A tyrosine in one of the target's helices sits where the binder's longest loop comes to rest, offering a surface to pack against and a backbone to hydrogen-bond with. The target is a ribosomal-protein-alanine N-acetyltransferase from Bacillaceae, and the binder is a nanobody. Structures and outcomes alike are computed: a prediction, not an experiment, decides how each variant fares.

Target sequence: MSYKFSVMTQKQAETIAFNWHYDDDYSFYDMEADEEDLKEFLDPIARGSSTYAVFNDDDLIGFFSINKVDDQTFDIGLGMRPDLTGKGKGLEFLEEGINFVKAT

Starting nanobody: QVQLQESGGGLVQPGGSLRLSCAASGFTFSTYIMGWFRQAPGKEREFVAASILNALLTNYADSVKGRFTISTDNAKNTVYLQMNSLNSGDTAVYYCAARPPYPVVRNLKTGYDYWGQGTQVTVSS

Predicted structure:
Amino acid sequence: MSYKFSVMTQKQAETIAFNWHYDDDYSFYDMEADEEDLKEFLDPIARGSSTYAVFNDDDLIGFFSINKVDDQTFDIGLGMRPDLTGKGKGLEFLEEGINFVKAT
Amino acid sequence: QVQLQESGGGLVQPGGSLRLSCAASGFTFSTYIMGWFRQAPGKEREFVAASILNALLTNYADSVKGRFTISTDNAKNTVYLQMNSLNSGDTAVYYCAARPPYPVVRNLKTGYDYWGQGTQVTVSS
Repeated sequence: MSYKFSVMTQKQAETIAFNWHYDDDYSFYDMEADEEDLKEFLDPIARGSSTYAVFNDDDLIGFFSINKVDDQTFDIGLGMRPDLTGKGKGLEFLEEGINFVKAT
Repeated sequence: QVQLQESGGGLVQPGGSLRLSCAASGFTFSTYIMGWFRQAPGKEREFVAASILNALLTNYADSVKGRFTISTDNAKNTVYLQMNSLNSGDTAVYYCAARPPYPVVRNLKTGYDYWGQGTQVTVSS
């Protein structure tokens, strides 16, 4: 299965920030649950060009962010759409994201 | 059941080296984000280093860059921390930690579900 990655648009960021809600015990994963993270995610300059929307067959399934700080240090962020979590897809999602970044 | 067991701590002179090991069981080691943290007496636990996909990608705290190296041996389900050029500021209990890469990773410094009991590193002057 091949995921597609594109630099996240503002509309996609807003969809993820305001519409993605995790189950009660995991609601702290909602972007809205952390005001500082929400602000950064919604700011196109702070989000930059290394935050990607991730698609499967044109369906937005997640996000992936990676910033190279130096040769040994990478900042990474990721999230899967709430309805897709807990279905054994986490490893595939991580591997595809890192492979995409390494290829570019 | 998930278990993490650190080893390799001890007493070392300034400028010396130590290699910490963390043996892991009870999860698919290669898929988890593995981290090292440390806590000095009277201080909050702080992030040291992280390994993603068997150290394909890494992250280091500024205070240890160039001196510490995180690595893995997937066949042994073990993560290592090679610590060189040690100084008194490195004295702490070092903890191994693990977290899955899902559903959300906000950053590599938080969200660790599993922790070892720690190993003491002491750098004597």

Numbering runs sequentially along each chain, with no antibody scheme. The tyrosine is target Y29, which meets the binder's CDR3 loop. CDR2 pairs with the target strand at F74 and leans on the target helix bearing L91, L94 and I98, which CDR1 also touches. All substitutions are in the binder. Each variant is built from, and compared with, the current lead, initially the starting nanobody.

## Variant 1

With I52V and P103E, predicted affinity rises. V52 keeps the contact with target L94 and adds target I76. E103 retains proline's backbone hydrogen bond to target M80 and gains bonds to the backbone of target G86, K87, G88 and K89. This glycine-rich stretch probably cradles the carboxylate with its amide groups, although the two substitutions are not tested separately. Both are carried forward.

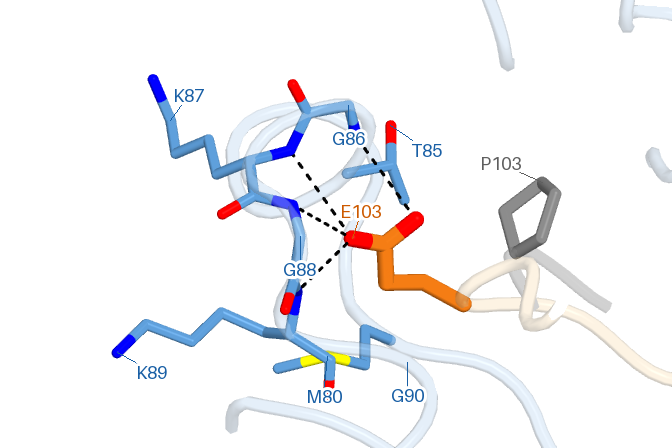
P103E beside target M80 and T85 to G90, with the old side chain in gray, the new one in orange and target residues in blue. These views use one predicted model apiece and draw its polar contacts as dashes; a bond that most other predictions lack is treated as absent in the text.

## Variant 2

The combination of L53F, T58M, V105L and L108I underperforms in silico. F53 spreads onto target L91 and L94, but binder V52 and L56 lose contacts with that helix, suggesting that the ring crowds its neighbors. M58 drops a hydrogen bond to target Q72, I108 only grazes target I76, and L105 holds target L78 much as valine does. The current lead stays.

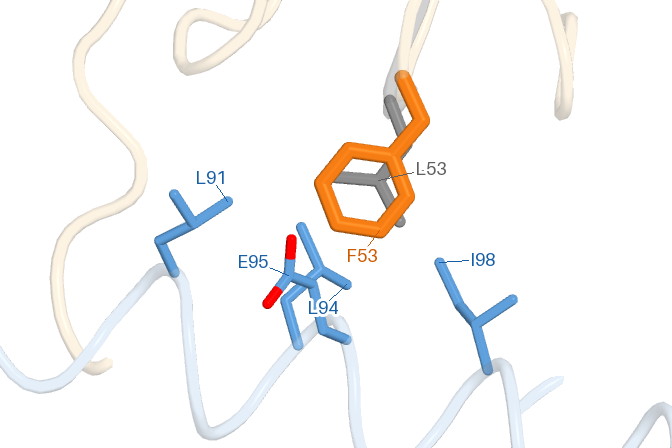
L53F with target L91, L94, E95 and I98.

## Variant 3

P101T with V104A is expected to give a weaker binder, and neither is kept. Position 101 shifts from target L91 to L94. Valine at 104 spans target Y22 and Y29, whereas the shorter alanine reaches only Y29. Binder E103 also loses its bonds to target K87 and G88, so its neighbors may help to position it.

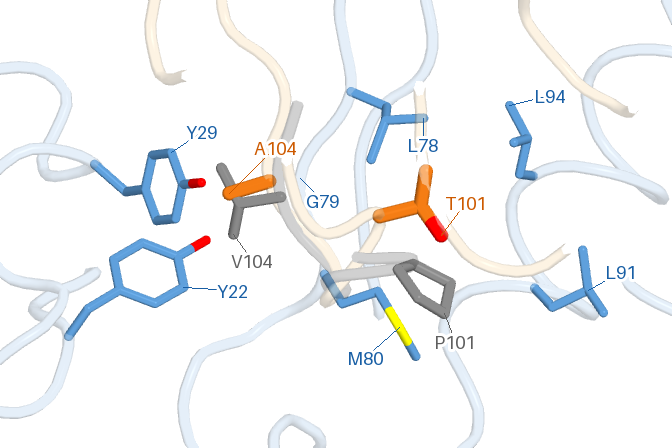
V104A and P101T among target Y22, Y29, L91 and L94.

## Variant 4

Introducing T31W and V105W makes predicted affinity fall sharply. In the current lead, which stands, T31 rests on target L91, and V105 lies against target L78 while pairing with its backbone. The variant has no reliable modelled pose, so crowding by the large indole rings is only a plausible explanation.

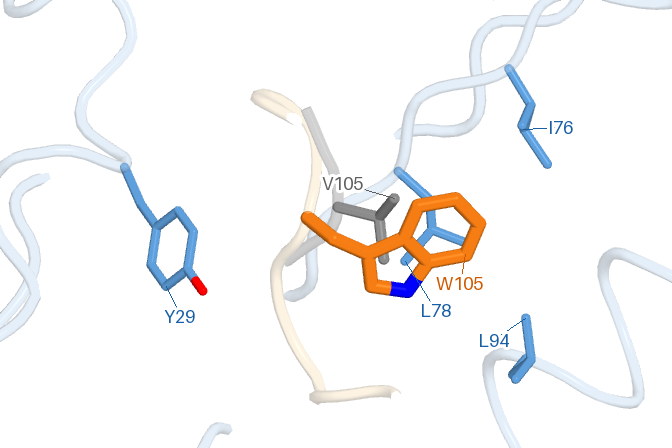
V105W near target Y29, I76, L78 and L94.

## Variant 5

L56V and N107T leave predicted affinity essentially unchanged. The shorter V56 still touches target K102 but no longer reaches target I98, while residue 107 skims target I76 before and after. The lost packing seems to cost little here. Neither substitution is adopted.

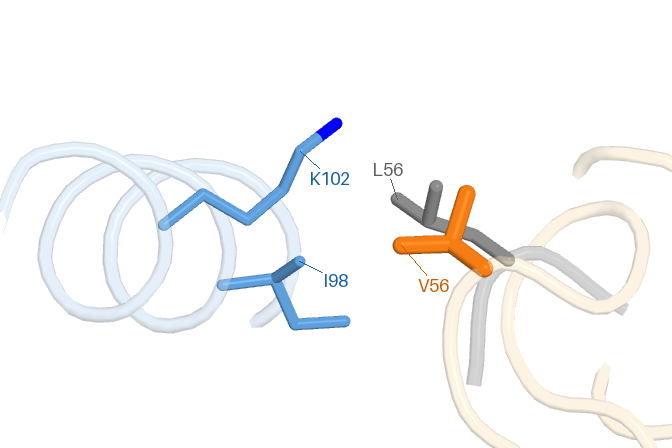
L56V beside target I98 and K102.

## Variant 6

A variant carrying T31D, V52I, L53G and V104R is expected to be a much weaker binder and is dropped. It cannot be placed confidently on the target. Glycine removes a side chain that lies on target E95 and I98, and arginine puts a long, charged group where valine fits against target Y22 and Y29. Either could be costly, but no single cause is isolated.

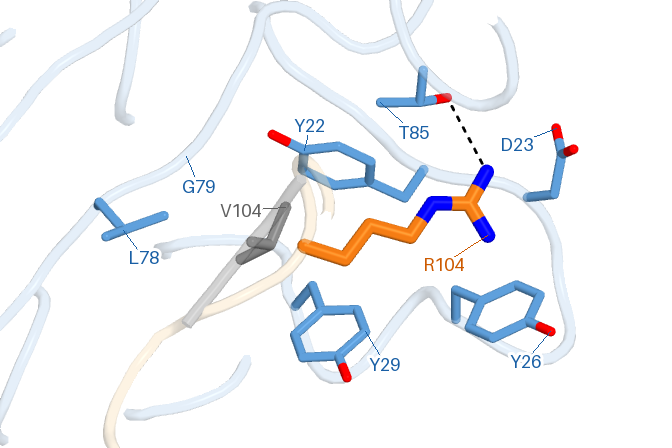
V104R with target Y22, D23, Y26 and Y29.

## Variant 7

Paired, L53G and E103F underperform heavily in silico. G53 gives up leucine's packing and merely brushes the target helix. F103 preserves the backbone bond to target M80, but its ring cannot replace glutamate's hydrogen bonds to target G86 through K89. Weakening both regions at once probably explains the size of the drop, and the current lead remains.

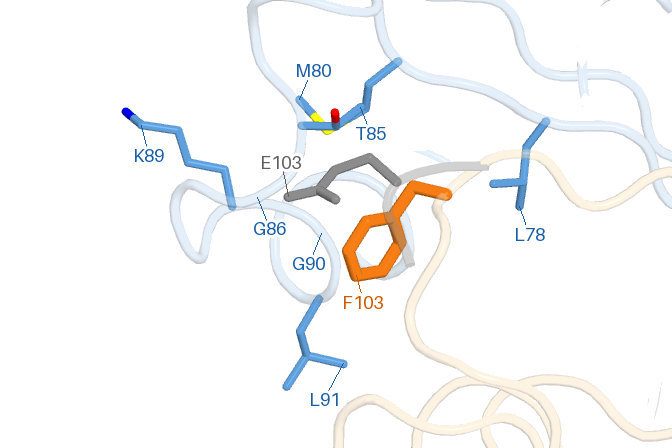
E103F with target M80, T85, G86, K89 and G90.

## Variant 8

After P101L, Y102K, N107S and L108I, predicted affinity falls steeply, so the set is discarded. L101 adds target L94 to proline's contact with target L91, while binder T31 and V52 lose their hold on those leucines, perhaps displaced by it. Positions 102 and 107 remain marginal, and I108 still meets target I76. These modest shifts do not fully explain so large a loss.

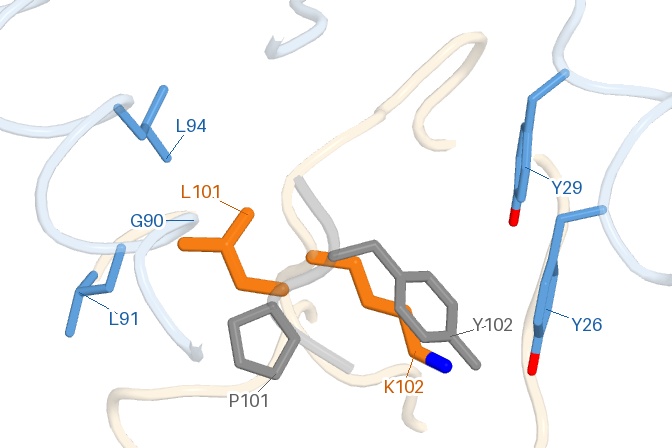
P101L and Y102K near target Y26, Y29, G90, L91 and L94.

## Variant 9

T58S with V105M outperforms the current lead in silico. M105 keeps valine's packing and backbone bond at target L78 and extends to target I76; a flexible, nonpolar chain plausibly suits this hydrophobic strand. S58 loses the bond to target Q72 but stays paired with target F74. Nearby, target D75 exchanges its bond with binder N59 for one with the backbone of binder L108. Both substitutions are carried forward and share the credit.

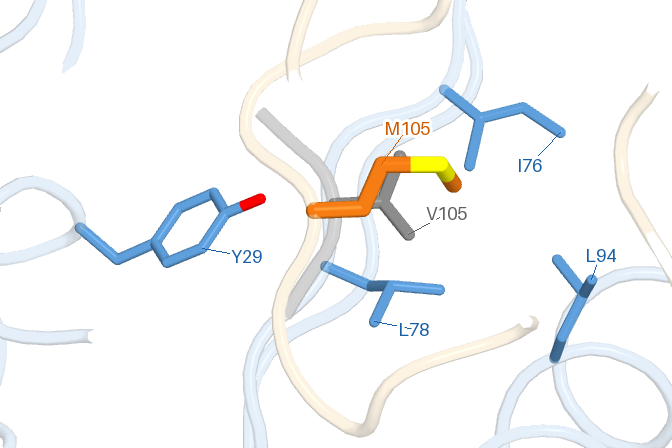
V105M against target Y29, I76, L78 and L94.

## Variant 10

Together, F29V, L56Q, N107S and K109R are expected to make a stronger binder. Leucine at 56 is by now only in glancing contact, whereas Q56 lies against target I98 and hydrogen-bonds to target K102. S107 turns a faint contact into a hydrogen bond with target D75. Binder residues 29 and 109 have no lasting target contact in either form, so the new polar partnerships are the likelier, though unproven, explanation. All four enter the current lead.

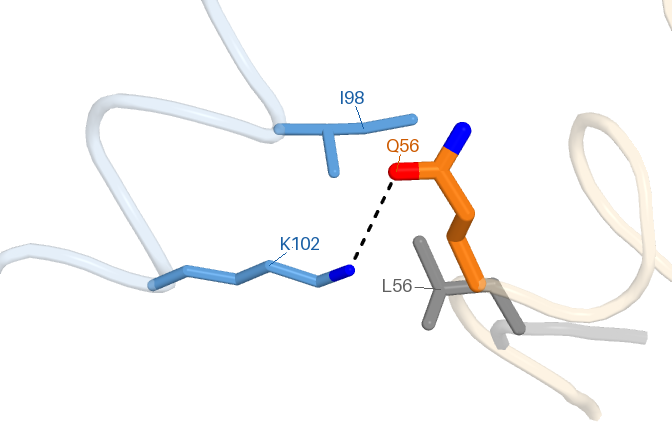
L56Q beside target I98 and K102.

## Variant 11

With T31D, N59D, R99L and L108W, predicted affinity falls, and none is retained. W108 reaches beyond target I76 to I66 and F74, but loses the backbone bond to target D75, and binder S58 unpairs from target F74. D59 still bonds to that strand, though its charge may sit poorly near target D75. D31 stays on target L91, and position 99 has little contact to lose. The added packing apparently cannot offset the disturbance along the strand.

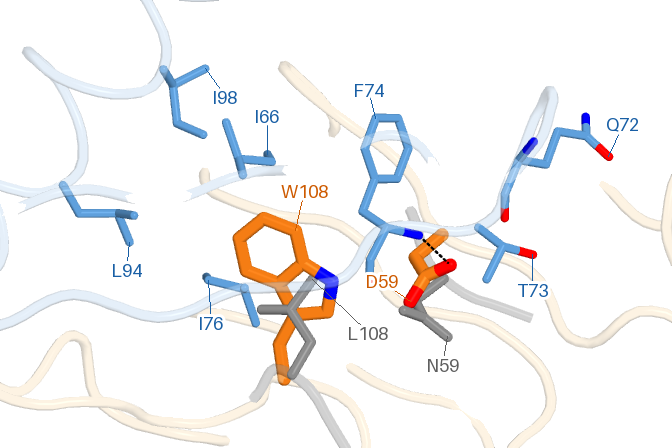
L108W and N59D with target I66, T73, F74 and I76.

## Variant 12

The set V52T, E103G, R106Y and G111I underperforms by a wide margin in silico and is left behind. No dependable pose emerges. The substitutions remove both the glutamate that bonds to target G86 through K89 and the arginine that forms a salt bridge with target D37, which may leave CDR3 without its polar anchors.

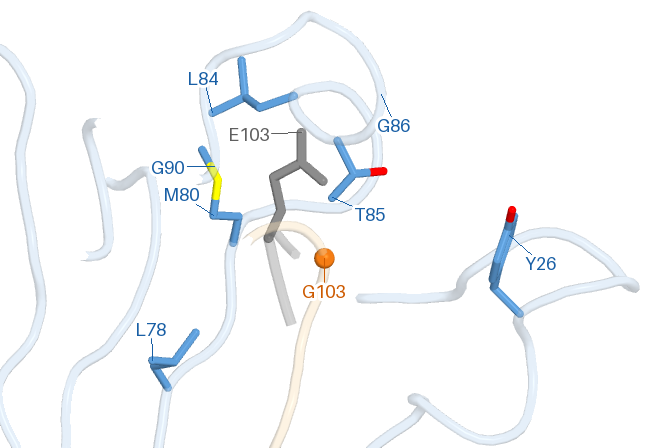
E103G with target Y26, M80, T85, G86 and G90.

## Variant 13

I33R, L57Y, N59Q and R99K yield what is expected to be a far weaker binder. R33 loses isoleucine's contact with target L94, and Y57 trades target F74 for I98. Although Q59 gains a bond to target D75, binder S58 unpairs from target F74, and binder V52 and Q56 leave target I98. K99 remains peripheral. The larger side chains may unseat CDR2; the current lead is unchanged.

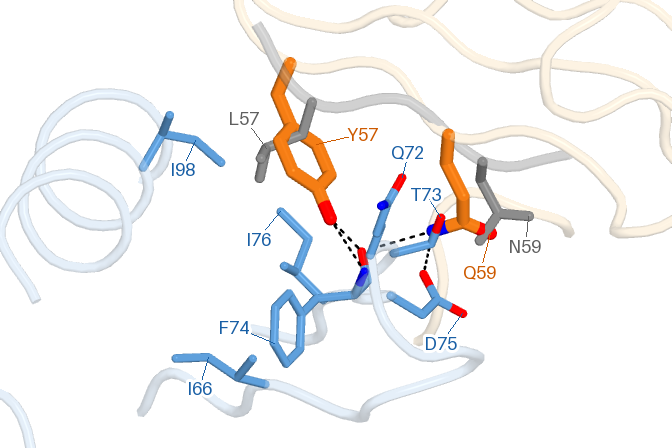
N59Q and L57Y near target T73, F74, D75, I76 and I98.

## Variant 14

When I33V accompanies R106L, predicted affinity drops markedly. L106 still touches target Y29 and picks up target F63, but it cannot reproduce arginine's salt bridge to target D37 or its bonds to the backbone of target F28 and D30. V33 also falls short of target L94. The lost polar network is a likely contributor, and neither substitution is kept.

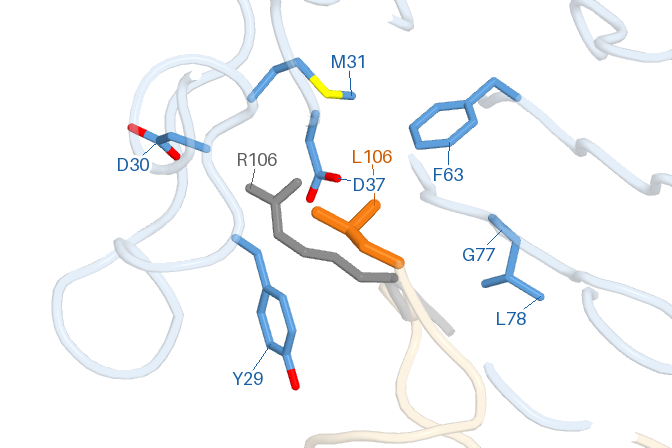
R106L among target Y29, D30, D37 and F63.

## Variant 15

E103I plus M105I underperforms severely in silico and is set aside. I105 keeps methionine's contacts and adds target L94. I103 nestles against target Y22, Y29, M80 and T85, yet forfeits the hydrogen bonds to target Y26 and G86 through K89. As with phenylalanine, nonpolar contact at 103 seems a poor exchange for a carboxylate.

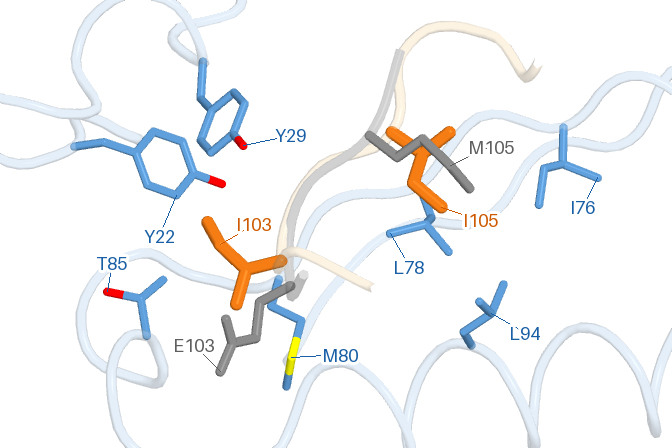
E103I and M105I with target Y22, Y29, I76, L78, M80 and T85.

## Variant 16

P101R and S107T lower predicted affinity, so the current lead holds. T107 preserves serine's bond to target D75, but R101 abandons target L91 for Y26, and binder E103 loses its bonds to target K87 and G88. The same bonds disappear in the variant containing P101T, hinting that proline helps shape CDR3, although they survive with P101L.

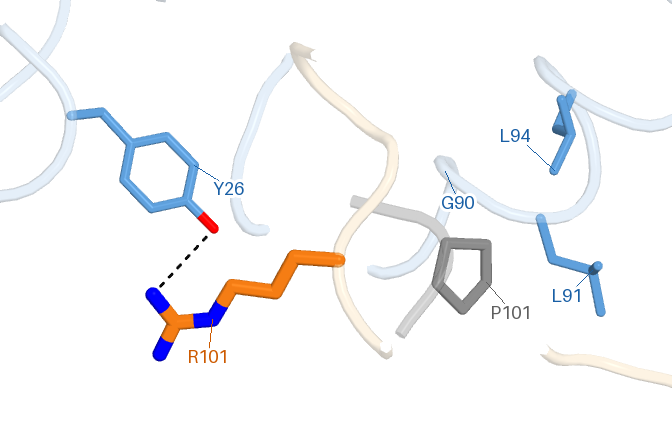
P101R near target Y26, G90, L91 and L94.

## Variant 17

With L57P, S58K, E103R and S107D, the nanobody is expected to be a much weaker binder, and nothing is carried forward. Its pose is uncertain, leaving only chemical inference. Proline could distort the segment that pairs with target F74, arginine reverses the charge facing the target's glycine-rich loop, and aspartate brings a like charge toward target D75.

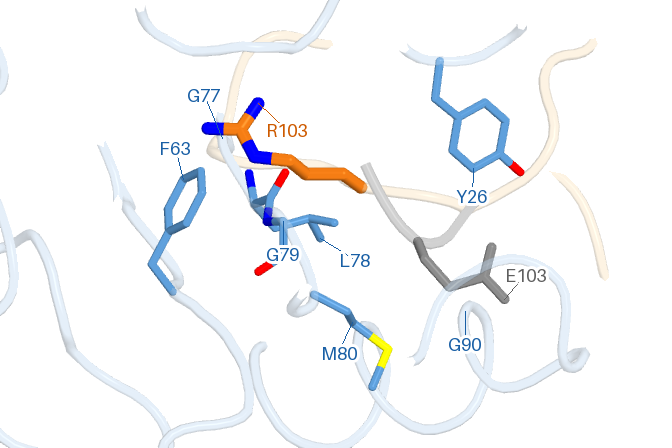
E103R, with the variant laid onto the earlier design's pose, near target Y26, F63, L78, M80 and G90.

## Variant 18

Combining T31L, Q56D, E103M and R106W sends predicted affinity far below that of the current lead, which stays. Again there is no trustworthy pose. Methionine lacks the carboxylate that engages the target loop, and tryptophan cannot form a salt bridge with target D37. Those losses are plausible causes, but cannot be separated from the changes facing target L91 and K102.

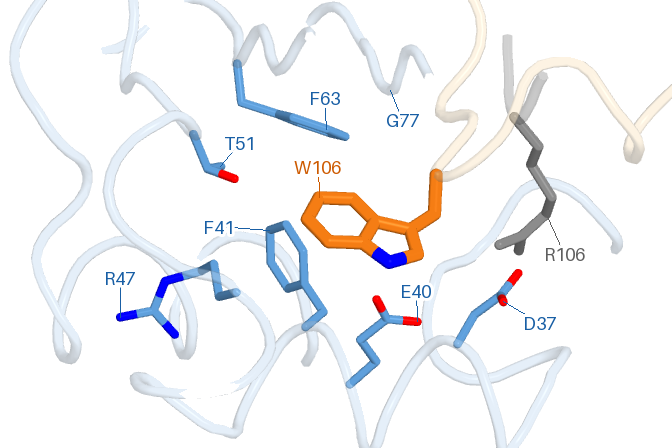
R106W with target D37, E40, F41 and F63.

## What the predictions favor

The best design overall is variant 10, which far outperforms the starting nanobody in silico and has a confidently modelled interface. It carries F29V, I52V, L56Q, T58S, P103E, V105M, N107S and K109R.

Final nanobody: QVQLQESGGGLVQPGGSLRLSCAASGFTVSTYIMGWFRQAPGKEREFVAASVLNAQLSNYADSVKGRFTISTDNAKNTVYLQMNSLNSGDTAVYYCAARPPYEVMRSLRTGYDYWGQGTQVTVSS

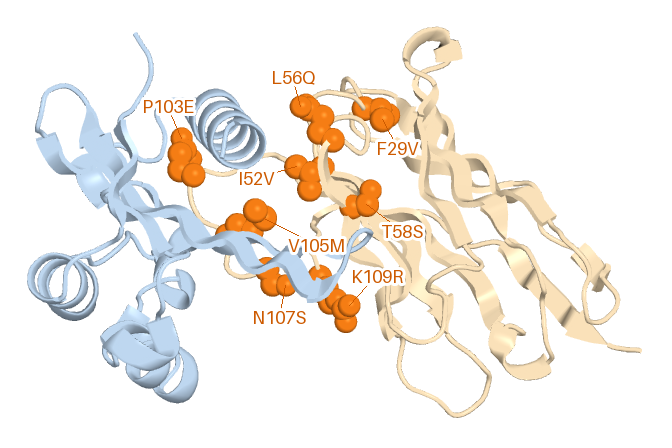
The whole final complex, with the target in pale blue, the binder in pale orange and side chains that differ from the start as orange spheres.

Because substitutions always come in groups, preferences at single positions are inferences. In CDR3, the predictions favor glutamate at 103 for the backbone of target G86 through K89, and arginine at 106 for target D37 and the backbone around Y29. Around these charges they favor nonpolar residues: proline at 101 on target L91, valine at 104 among the target tyrosines, methionine at 105 across target I76 and L78, and leucine at 108 on target I76.

Elsewhere, the predictions favor moderate aliphatic side chains at binder 33, 52, 53 and 57, covering the target's hydrophobic helix and strand, with the backbone at 58 paired to target F74. Neutral hydrogen-bonding residues suit the nearby charges: glutamine at 56 for target K102 and serine at 107 for target D75.

They disfavor replacing either CDR3 anchor at 103 or 106, stripping position 53 to glycine, and introducing bulky aromatics where smaller residues already fit. Extra packing is best avoided when it displaces a neighbor or costs hydrogen bonds to the target's backbone.